Nanobody recognition of a clostridial YopX domain protein

The target was a YopX protein domain-containing protein from Clostridia, possibly a single domain of it. Its binding site brought together a C-terminal strand, part of a helix and neighbouring loops.

Target sequence: MDIKINFKIYNKILNKCFSVTRIDYIDKQIYYLNKDKNEEAIVSFDDSILLLPTGIHDASGREIFQGDVISYQENSFTYKKTAEVIYENGCFFTKQILPKNIALTAQKENLDLDNFKDLLYLSTLSTTKPVKIIGNIFSYKPSKNSGKIKITV

Starting binder, a 120-residue nanobody: EVQLVESGGGLVQPGGSLTLSCAASGFTFSAYRMAWYRQAPGKKRELVAGVDVRGSTYYMDSVKGRFTISRDNAKNSVYLQMNSLRAEDTAVYYCAALRITEQLELEVYWGQGTLVTVSS

Folding the sequences together gives this model.
Amino acid sequence: MDIKINFKIYNKILNKCFSVTRIDYIDKQIYYLNKDKNEEAIVSFDDSILLLPTGIHDASGREIFQGDVISYQENSFTYKKTAEVIYENGCFFTKQILPKNIALTAQKENLDLDNFKDLLYLSTLSTTKPVKIIGNIFSYKPSKNSGKIKITV
Amino acid sequence: EVQLVESGGGLVQPGGSLTLSCAASGFTFSAYRMAWYRQAPGKKRELVAGVDVRGSTYYMDSVKGRFTISRDNAKNSVYLQMNSLRAEDTAVYYCAALRITEQLELEVYWGQGTLVTVSS
Repeated sequence: MDIKINFKIYNKILNKCFSVTRIDYIDKQIYYLNKDKNEEAIVSFDDSILLLPTGIHDASGREIFQGDVISYQENSFTYKKTAEVIYENGCFFTKQILPKNIALTAQKENLDLDNFKDLLYLSTLSTTKPVKIIGNIFSYKPSKNSGKIKITV
Repeated sequence: EVQLVESGGGLVQPGGSLTLSCAASGFTFSAYRMAWYRQAPGKKRELVAGVDVRGSTYYMDSVKGRFTISRDNAKNSVYLQMNSLRAEDTAVYYCAALRITEQLELEVYWGQGTLVTVSS
């Protein structure tokens, strides 16, 4: 059985993600398919970020990668939540991305936003709820003014 | 009516120990992250320790190994065991309940605070 390895990179110069074709450790270069130009291109290790495949697919059958931003719902009556896919402690987790107004309020009130960083196993979440890839952390912009604030003393 | 009532504060010598307690009512306790914050005179309120709904704990670096947070969902209570106390631990300690709801609402409830003084 052949192991299928399918890496992506974020090209810091082009501000885009691409599929990797080769990794040259000696010359420290990553070869990737630039589908915009229908050609193979090269970027250095220093100008790129390697993104690991998770082996887990979203509800549409797309493979989820490290750095992807996904959405899901707790139930049909709630707003969709968004999260970044991270790699930590040998596992893929989700780290919730908060609405911008909530994040700003937590900063103003000196609340530690890490208190809301539930590290949910991606595998568990993806098997219990439909998950959709909606972007990647390098270009995703959180929704403005979509959260509500209730602070009670 | 939501209430968070802290207790256990007091005067203690350096190297001593205290246990803070927080009794909660008026909300579904098991659905909230619980945390202790503290505020020393002239300083911003800062996180000391927290415990999530699954029982996972986290601590600020300066208290790791000295403080232990725990929760008892059957008693709607959260505790902070403070050992090896230092003068810089002197502050008002606040219990907090925190949640982001399925409706993307940030809910924060604060207690009134309990004073801890570490002095010779």

All structures and binding effects described here were computed, and none was measured. Residues are numbered sequentially along each chain, without an antibody numbering scheme.

In the starting model, binder L104, L106 and V108 in CDR3, with framework W110, made backbone hydrogen bonds to the target strand at K148, K150 and T152. Other binder side chains met the target loop running from N110 to F116. Each mutant was built on and compared with the template, meaning the best design up to that point.

The edit L106->D, in CDR3, gave a large predicted loss. The leucine had rested against target I102 while its backbone paired with target K148 and K150. The mutant could not be placed on the target with confidence, so its contacts were unknown. A likely explanation was the cost of stripping water from a charged carboxylate in a nonpolar setting.

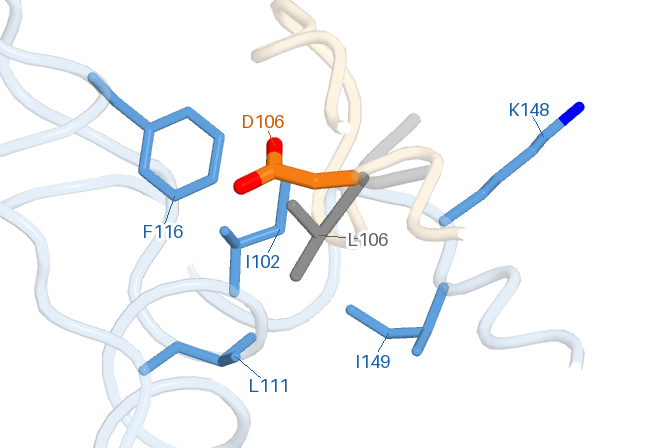
L106->D overlaid on the template's pose near target I102, L111, F116, K148 and I149, with the old side chain gray, the new one orange and target residues blue. Only one of the repeated predictions is pictured each time, with dashes for its possible hydrogen bonds; the discussion ignores those that don't recur across predictions.

With E105->T, one position earlier in CDR3, predicted binding was stronger. Both glutamate and threonine lay against target K148, so the contacts did not explain the difference. Threonine branches at its beta carbon and favors an extended backbone, which may have suited a segment that paired with a target strand. This mutant became the template.

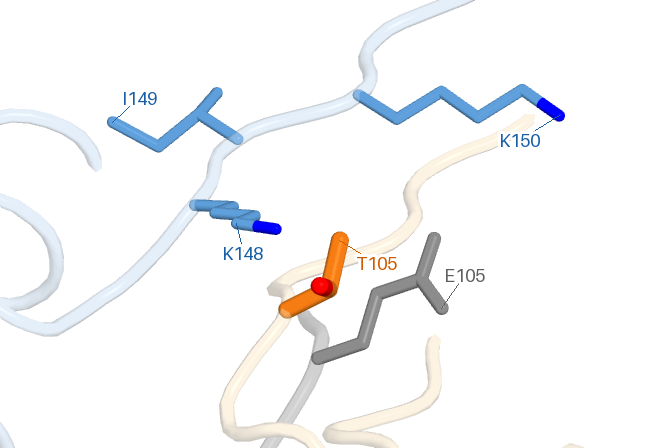
E105->T beside target K148, I149 and K150.

The CDR3 edit L98->I was predicted to be tolerated, leaving binding about the same. Either isomer touched target L111. Nearby, binder L106 gained contact with target T105 and L111, and binder Y37 bonded to the backbone of target N110, while binder W110 parted from L111. The site apparently accepted either shape of nonpolar side chain, and the template kept leucine.

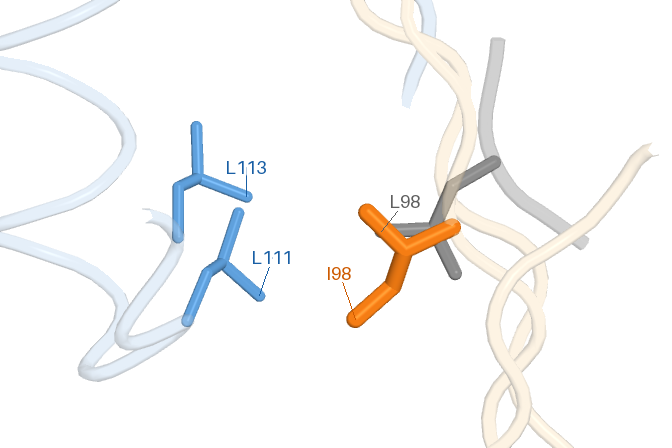
L98->I with target L111 and L113.

E102->P, also in CDR3, produced a predicted gain. Glutamate had contacted target T78, whereas proline lay against both F77 and T78. Binder R99 and R33 acquired hydrogen bonds to the target backbone at F77 and D112, respectively, and binder I100 met target Y79, although binder Y58 lost its packing against target N115. Proline offers a nonpolar ring to an aromatic neighbour and restricts its own backbone, so it plausibly held CDR3 in a shape that fitted this target loop. The edit was carried forward.

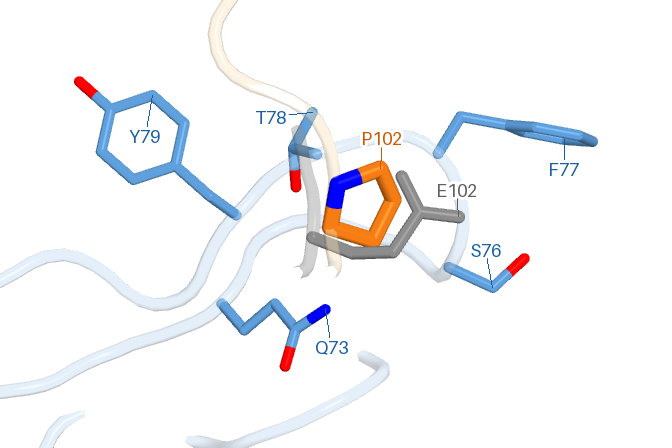
E102->P near target Q73, S76, F77, T78 and Y79.

The L98->A mutant underperformed the template in silico. Leucine had reached target L111, while alanine contacted target F116 instead. The hydrogen bonds from binder R33 and R99 to the target backbone disappeared, as did the contact of binder P102 with target F77. Since isoleucine had been tolerated, this position seemed to need enough nonpolar bulk to reach L111 and support the surrounding fit.

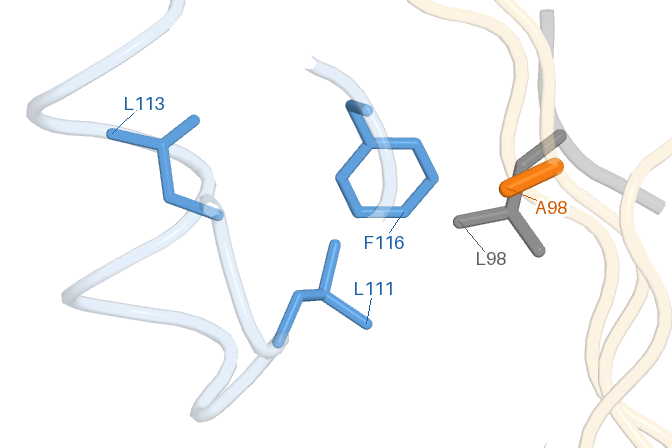
L98->A among target L111, L113 and F116.

Restoring the starting residue through T105->E was predicted to diminish binding. Contact with target K148 again persisted, but binder L104 lost touch with target P99 and G147, and the hydrogen bond from binder R33 moved from the backbone of target D112 to that of N115. Glutamate formed no salt bridge with the adjacent target lysine, a reminder that opposite charges can be close without pairing. Threonine was thus preferred both with and without binder P102.

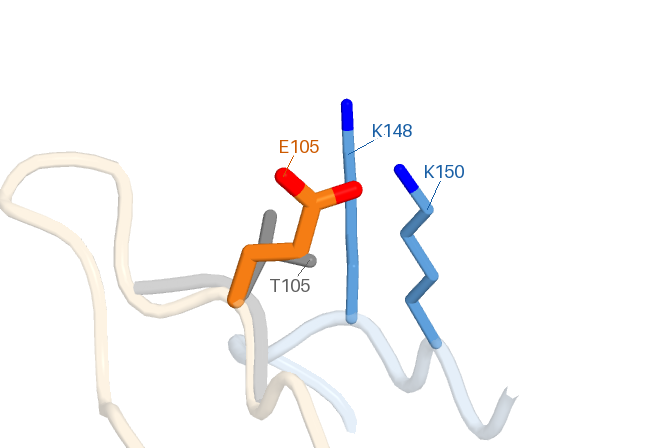
T105->E alongside target K148 and K150.

Together, A31->L in CDR1 and Y58->R in CDR2 were predicted to be advantageous. Alanine had lacked a consistent partner, while the longer leucine reached target F77. Tyrosine had only grazed target D112, while arginine formed a salt bridge with it. Each new side chain matched its partner, nonpolar against aromatic and positive against negative, but their shares of the gain could not be separated. Both entered the template.

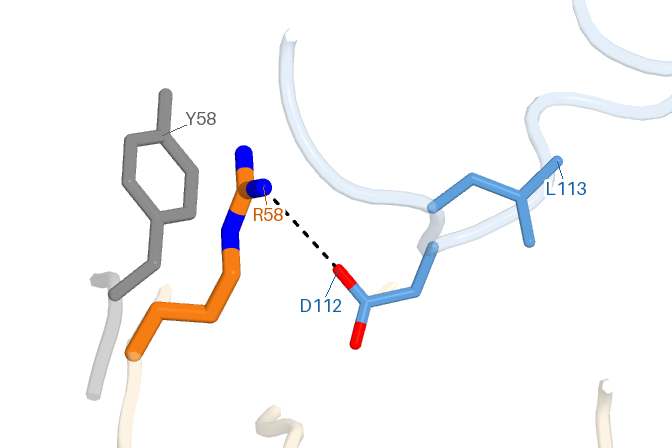
Y58->R with target D112 and L113.

T105->V left predicted binding essentially unchanged. Valine lay against target K148 just as threonine had. The two have similar branched shapes, but valine lacks the hydroxyl, which suggested that shape and strand preference mattered more here than side-chain hydrogen bonding. Threonine stayed in the template.

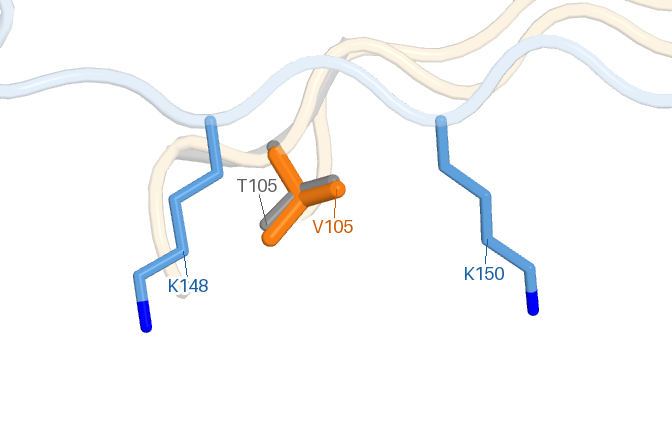
T105->V next to target K148 and K150.

Predicted binding was weaker after the CDR3 edit R99->L. Arginine had donated a hydrogen bond to the backbone of target F77, which a leucine side chain cannot do, and leucine found no lasting contact of its own. Binder L31 also lost contact with F77, and binder L106 with target L111. The arginine may therefore have helped position the target's aromatic loop against the binder.

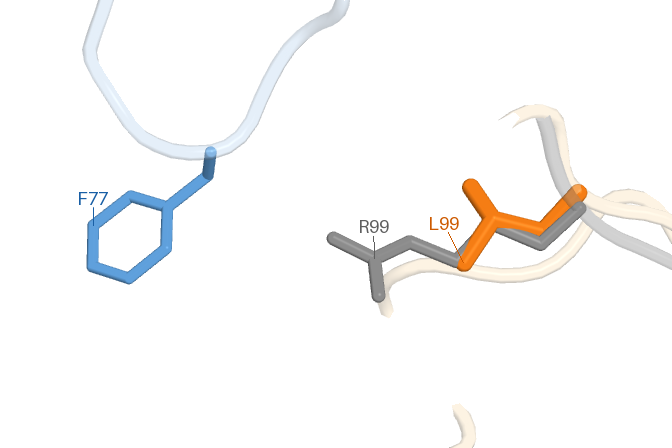
R99->L near target F77.

Combining E107->P and Y109->W in CDR3 was predicted to be severely damaging. The original side chains had rested on target K150 and T152, respectively, and no reliable arrangement of the mutant complex emerged. Proline lacks an amide hydrogen and fits poorly within a regular strand, so it could have disturbed the backbone pairing on either side. The bulkier tryptophan could also have contributed, and neither edit was examined alone.

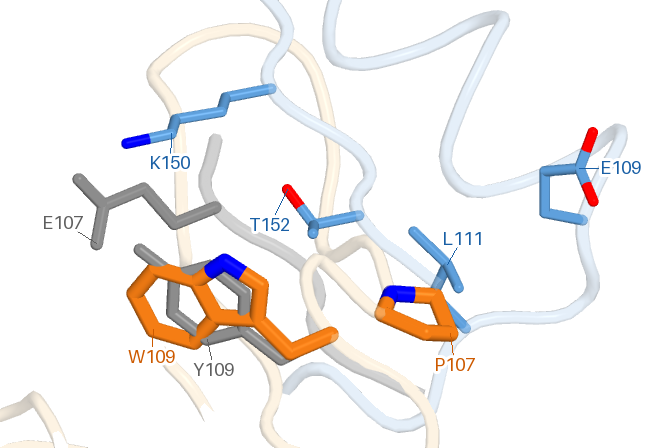
E107->P and Y109->W overlaid on the template's pose, with target E109, L111, K150 and T152.

The pair R58->Q and P102->S brought a large predicted loss. Glutamine replaced the salt bridge to target D112 with hydrogen bonds to D112 and N115. Serine kept contact with target T78 and made a backbone hydrogen bond with target Y79, but neither it nor binder L31 touched F77. The new polar contacts apparently did not make up for the lost charge pairing and aromatic packing, though the cost of each edit remained unresolved.

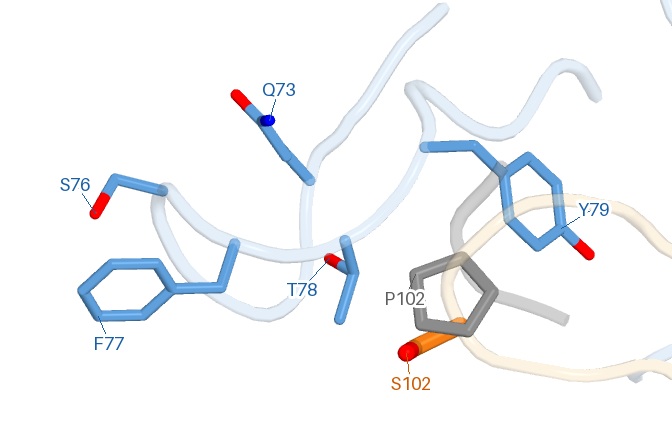
P102->S beside target Q73, S76, F77, T78 and Y79.

A mutant carrying L31->F and L106->F greatly underperformed in silico. Binder F31 still met target F77. Binder F106 kept the backbone pairing and the contacts with target I102, L111 and I149, but exchanged target T105 and L113 for F116. Meanwhile, binder R33 lost its salt bridge and other contacts with target D112. A rigid ring may have been too bulky for the space that leucine filled at position 106, although an effect of F31 could not be excluded.

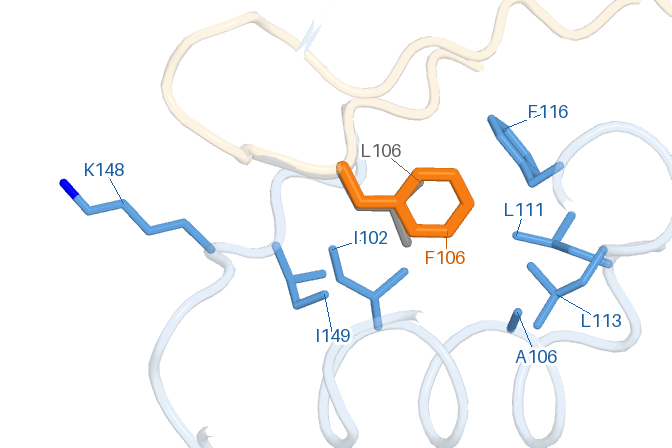
L106->F among target I102, A106, L111, L113, F116, K148 and I149.

With R33->F in CDR1 and I100->L in CDR3, predicted binding was much weaker. Arginine had engaged both the charge and the backbone of target D112, whereas phenylalanine could do neither and lay against target N115 and F116. Isoleucine had fitted against target Y79 and I102, which leucine only brushed. Binder Y37 also lost its hydrogen bonds to the target backbone. Both the broken polar network and the looser packing were plausible causes.

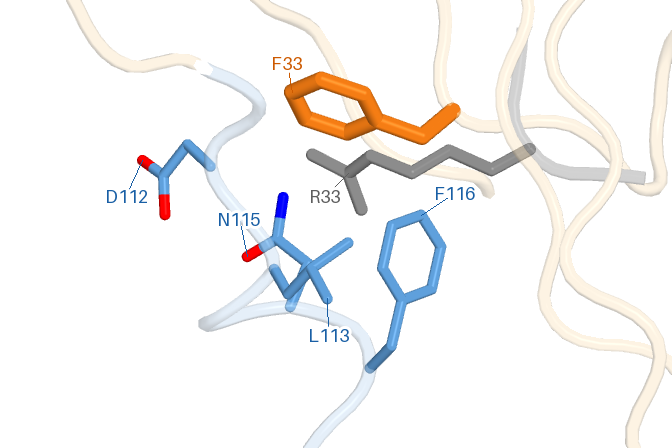
R33->F with target D112, L113, N115 and F116.

G50->R, in CDR2, was predicted to be damaging. Glycine had scarcely reached target D112, while arginine formed a salt bridge with it and touched target F116. However, binder R33 no longer packed against D112, binder Y37 lost its bond to target N110, and binder L106 left target L111. With binder R33 and R58 already paired to that aspartate in the template, a third arginine probably added more crowding than attraction.

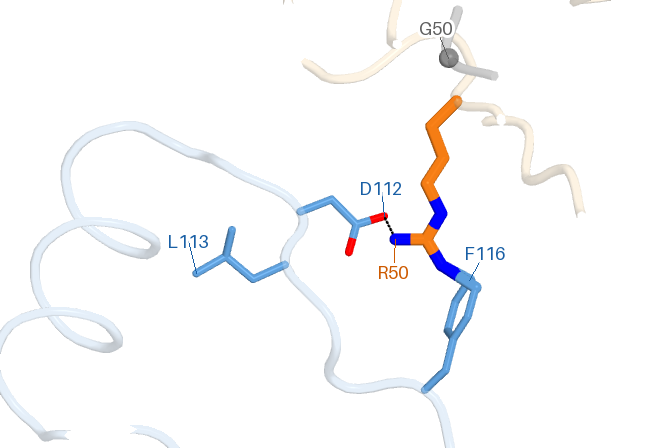
G50->R near target D112, L113 and F116.

The CDR1 edit A35->Y led to a predicted loss. Alanine had made only marginal contact with target D112, whereas tyrosine pressed against it and hydrogen-bonded to both its side chain and its backbone. Binder R33 in turn lost its salt bridge, hydrogen bond and packing there. The tyrosine seemed to have displaced a more valuable partner, showing why new contacts must be weighed against those they replace.

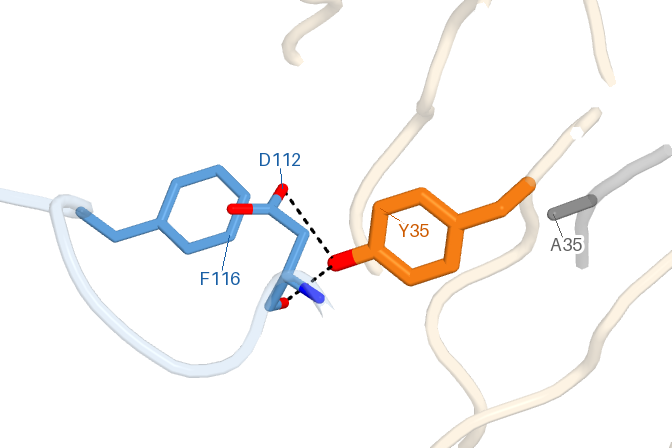
A35->Y beside target D112 and F116.

P102->N was predicted to diminish binding sharply. Like serine, asparagine retained target T78 and made a backbone hydrogen bond with target Y79, while both it and binder L31 lacked contact with F77. Binder R33 shifted toward target N115 and F116. This single edit showed that replacing the proline could suffice for a large predicted loss, consistent with a role for its ring and rigidity that glutamate, serine and asparagine could not fill.

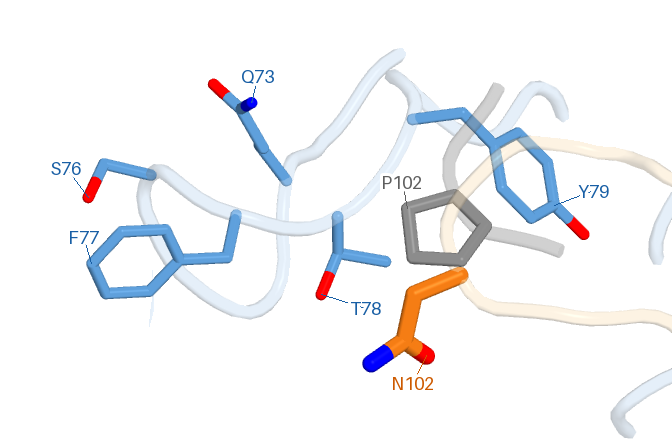
P102->N with target Q73, S76, F77, T78 and Y79.

After R54->K in CDR2, predicted binding was weaker. Both residues are positively charged, and neither maintained a contact with the target. The only accompanying change was that binder L106 lost contact with target L111, so the contacts offered no direct explanation.

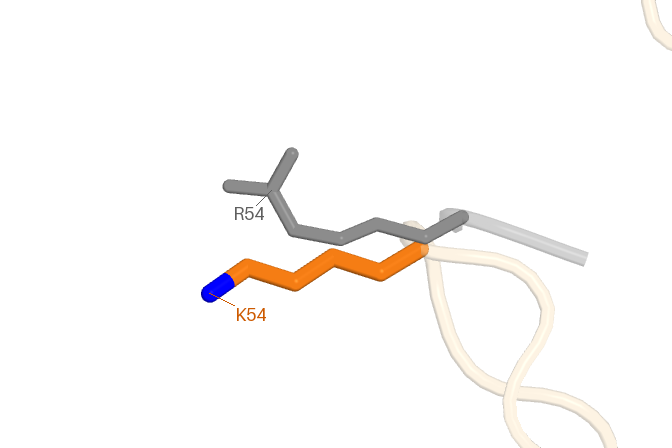
R54->K, with no target residue close enough to be drawn.

The best design of the series carried A31->L, Y58->R, E102->P and E105->T. It far outperformed the starting nanobody in silico, and its interface was modelled with confidence.

Final sequence: EVQLVESGGGLVQPGGSLTLSCAASGFTFSLYRMAWYRQAPGKKRELVAGVDVRGSTRYMDSVKGRFTISRDNAKNSVYLQMNSLRAEDTAVYYCAALRITPQLTLEVYWGQGTLVTVSS

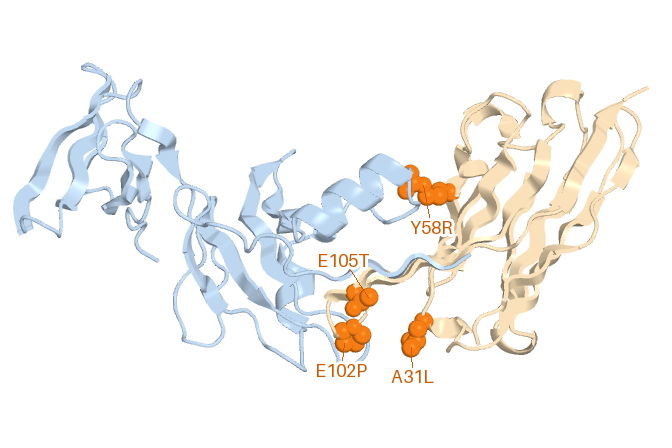
The whole final complex, with the target pale blue, the binder pale orange and the side chains that differ from the start as orange spheres.

The predictions favored a binder whose residues 104 to 110 paired, backbone to backbone, with target K148, K150 and T152. Within that stretch, they preferred beta-branched threonine or valine at binder position 105, and leucine at 106 against the largely nonpolar patch of target I102, T105, L111, L113 and I149. Leucine or isoleucine at binder position 98 supplied further packing against target L111.

Two target loops completed the site. Around target F77, the predictions favored binder P102 for shape and packing and R99 for a hydrogen bond to the backbone, accompanied by nonpolar L31 and I100. Around target D112, they favored designs with salt bridges from binder R33 and R58, supported by hydrogen bonds from binder Y37 to the target backbone.

On the binder, the predictions argued against aspartate at 106, glutamate at 105, alanine at 98, leucine at 99, flexible polar residues at 102 and, for unclear reasons, lysine at 54. Proline at 107, tryptophan at 109, leucine at 100, glutamine at 58 and phenylalanine at 31, 33 or 106 were disfavored only as members of pairs. Positions 35 and 50 were best left small, since the large side chains tried there reached target D112 at the expense of contacts already in place.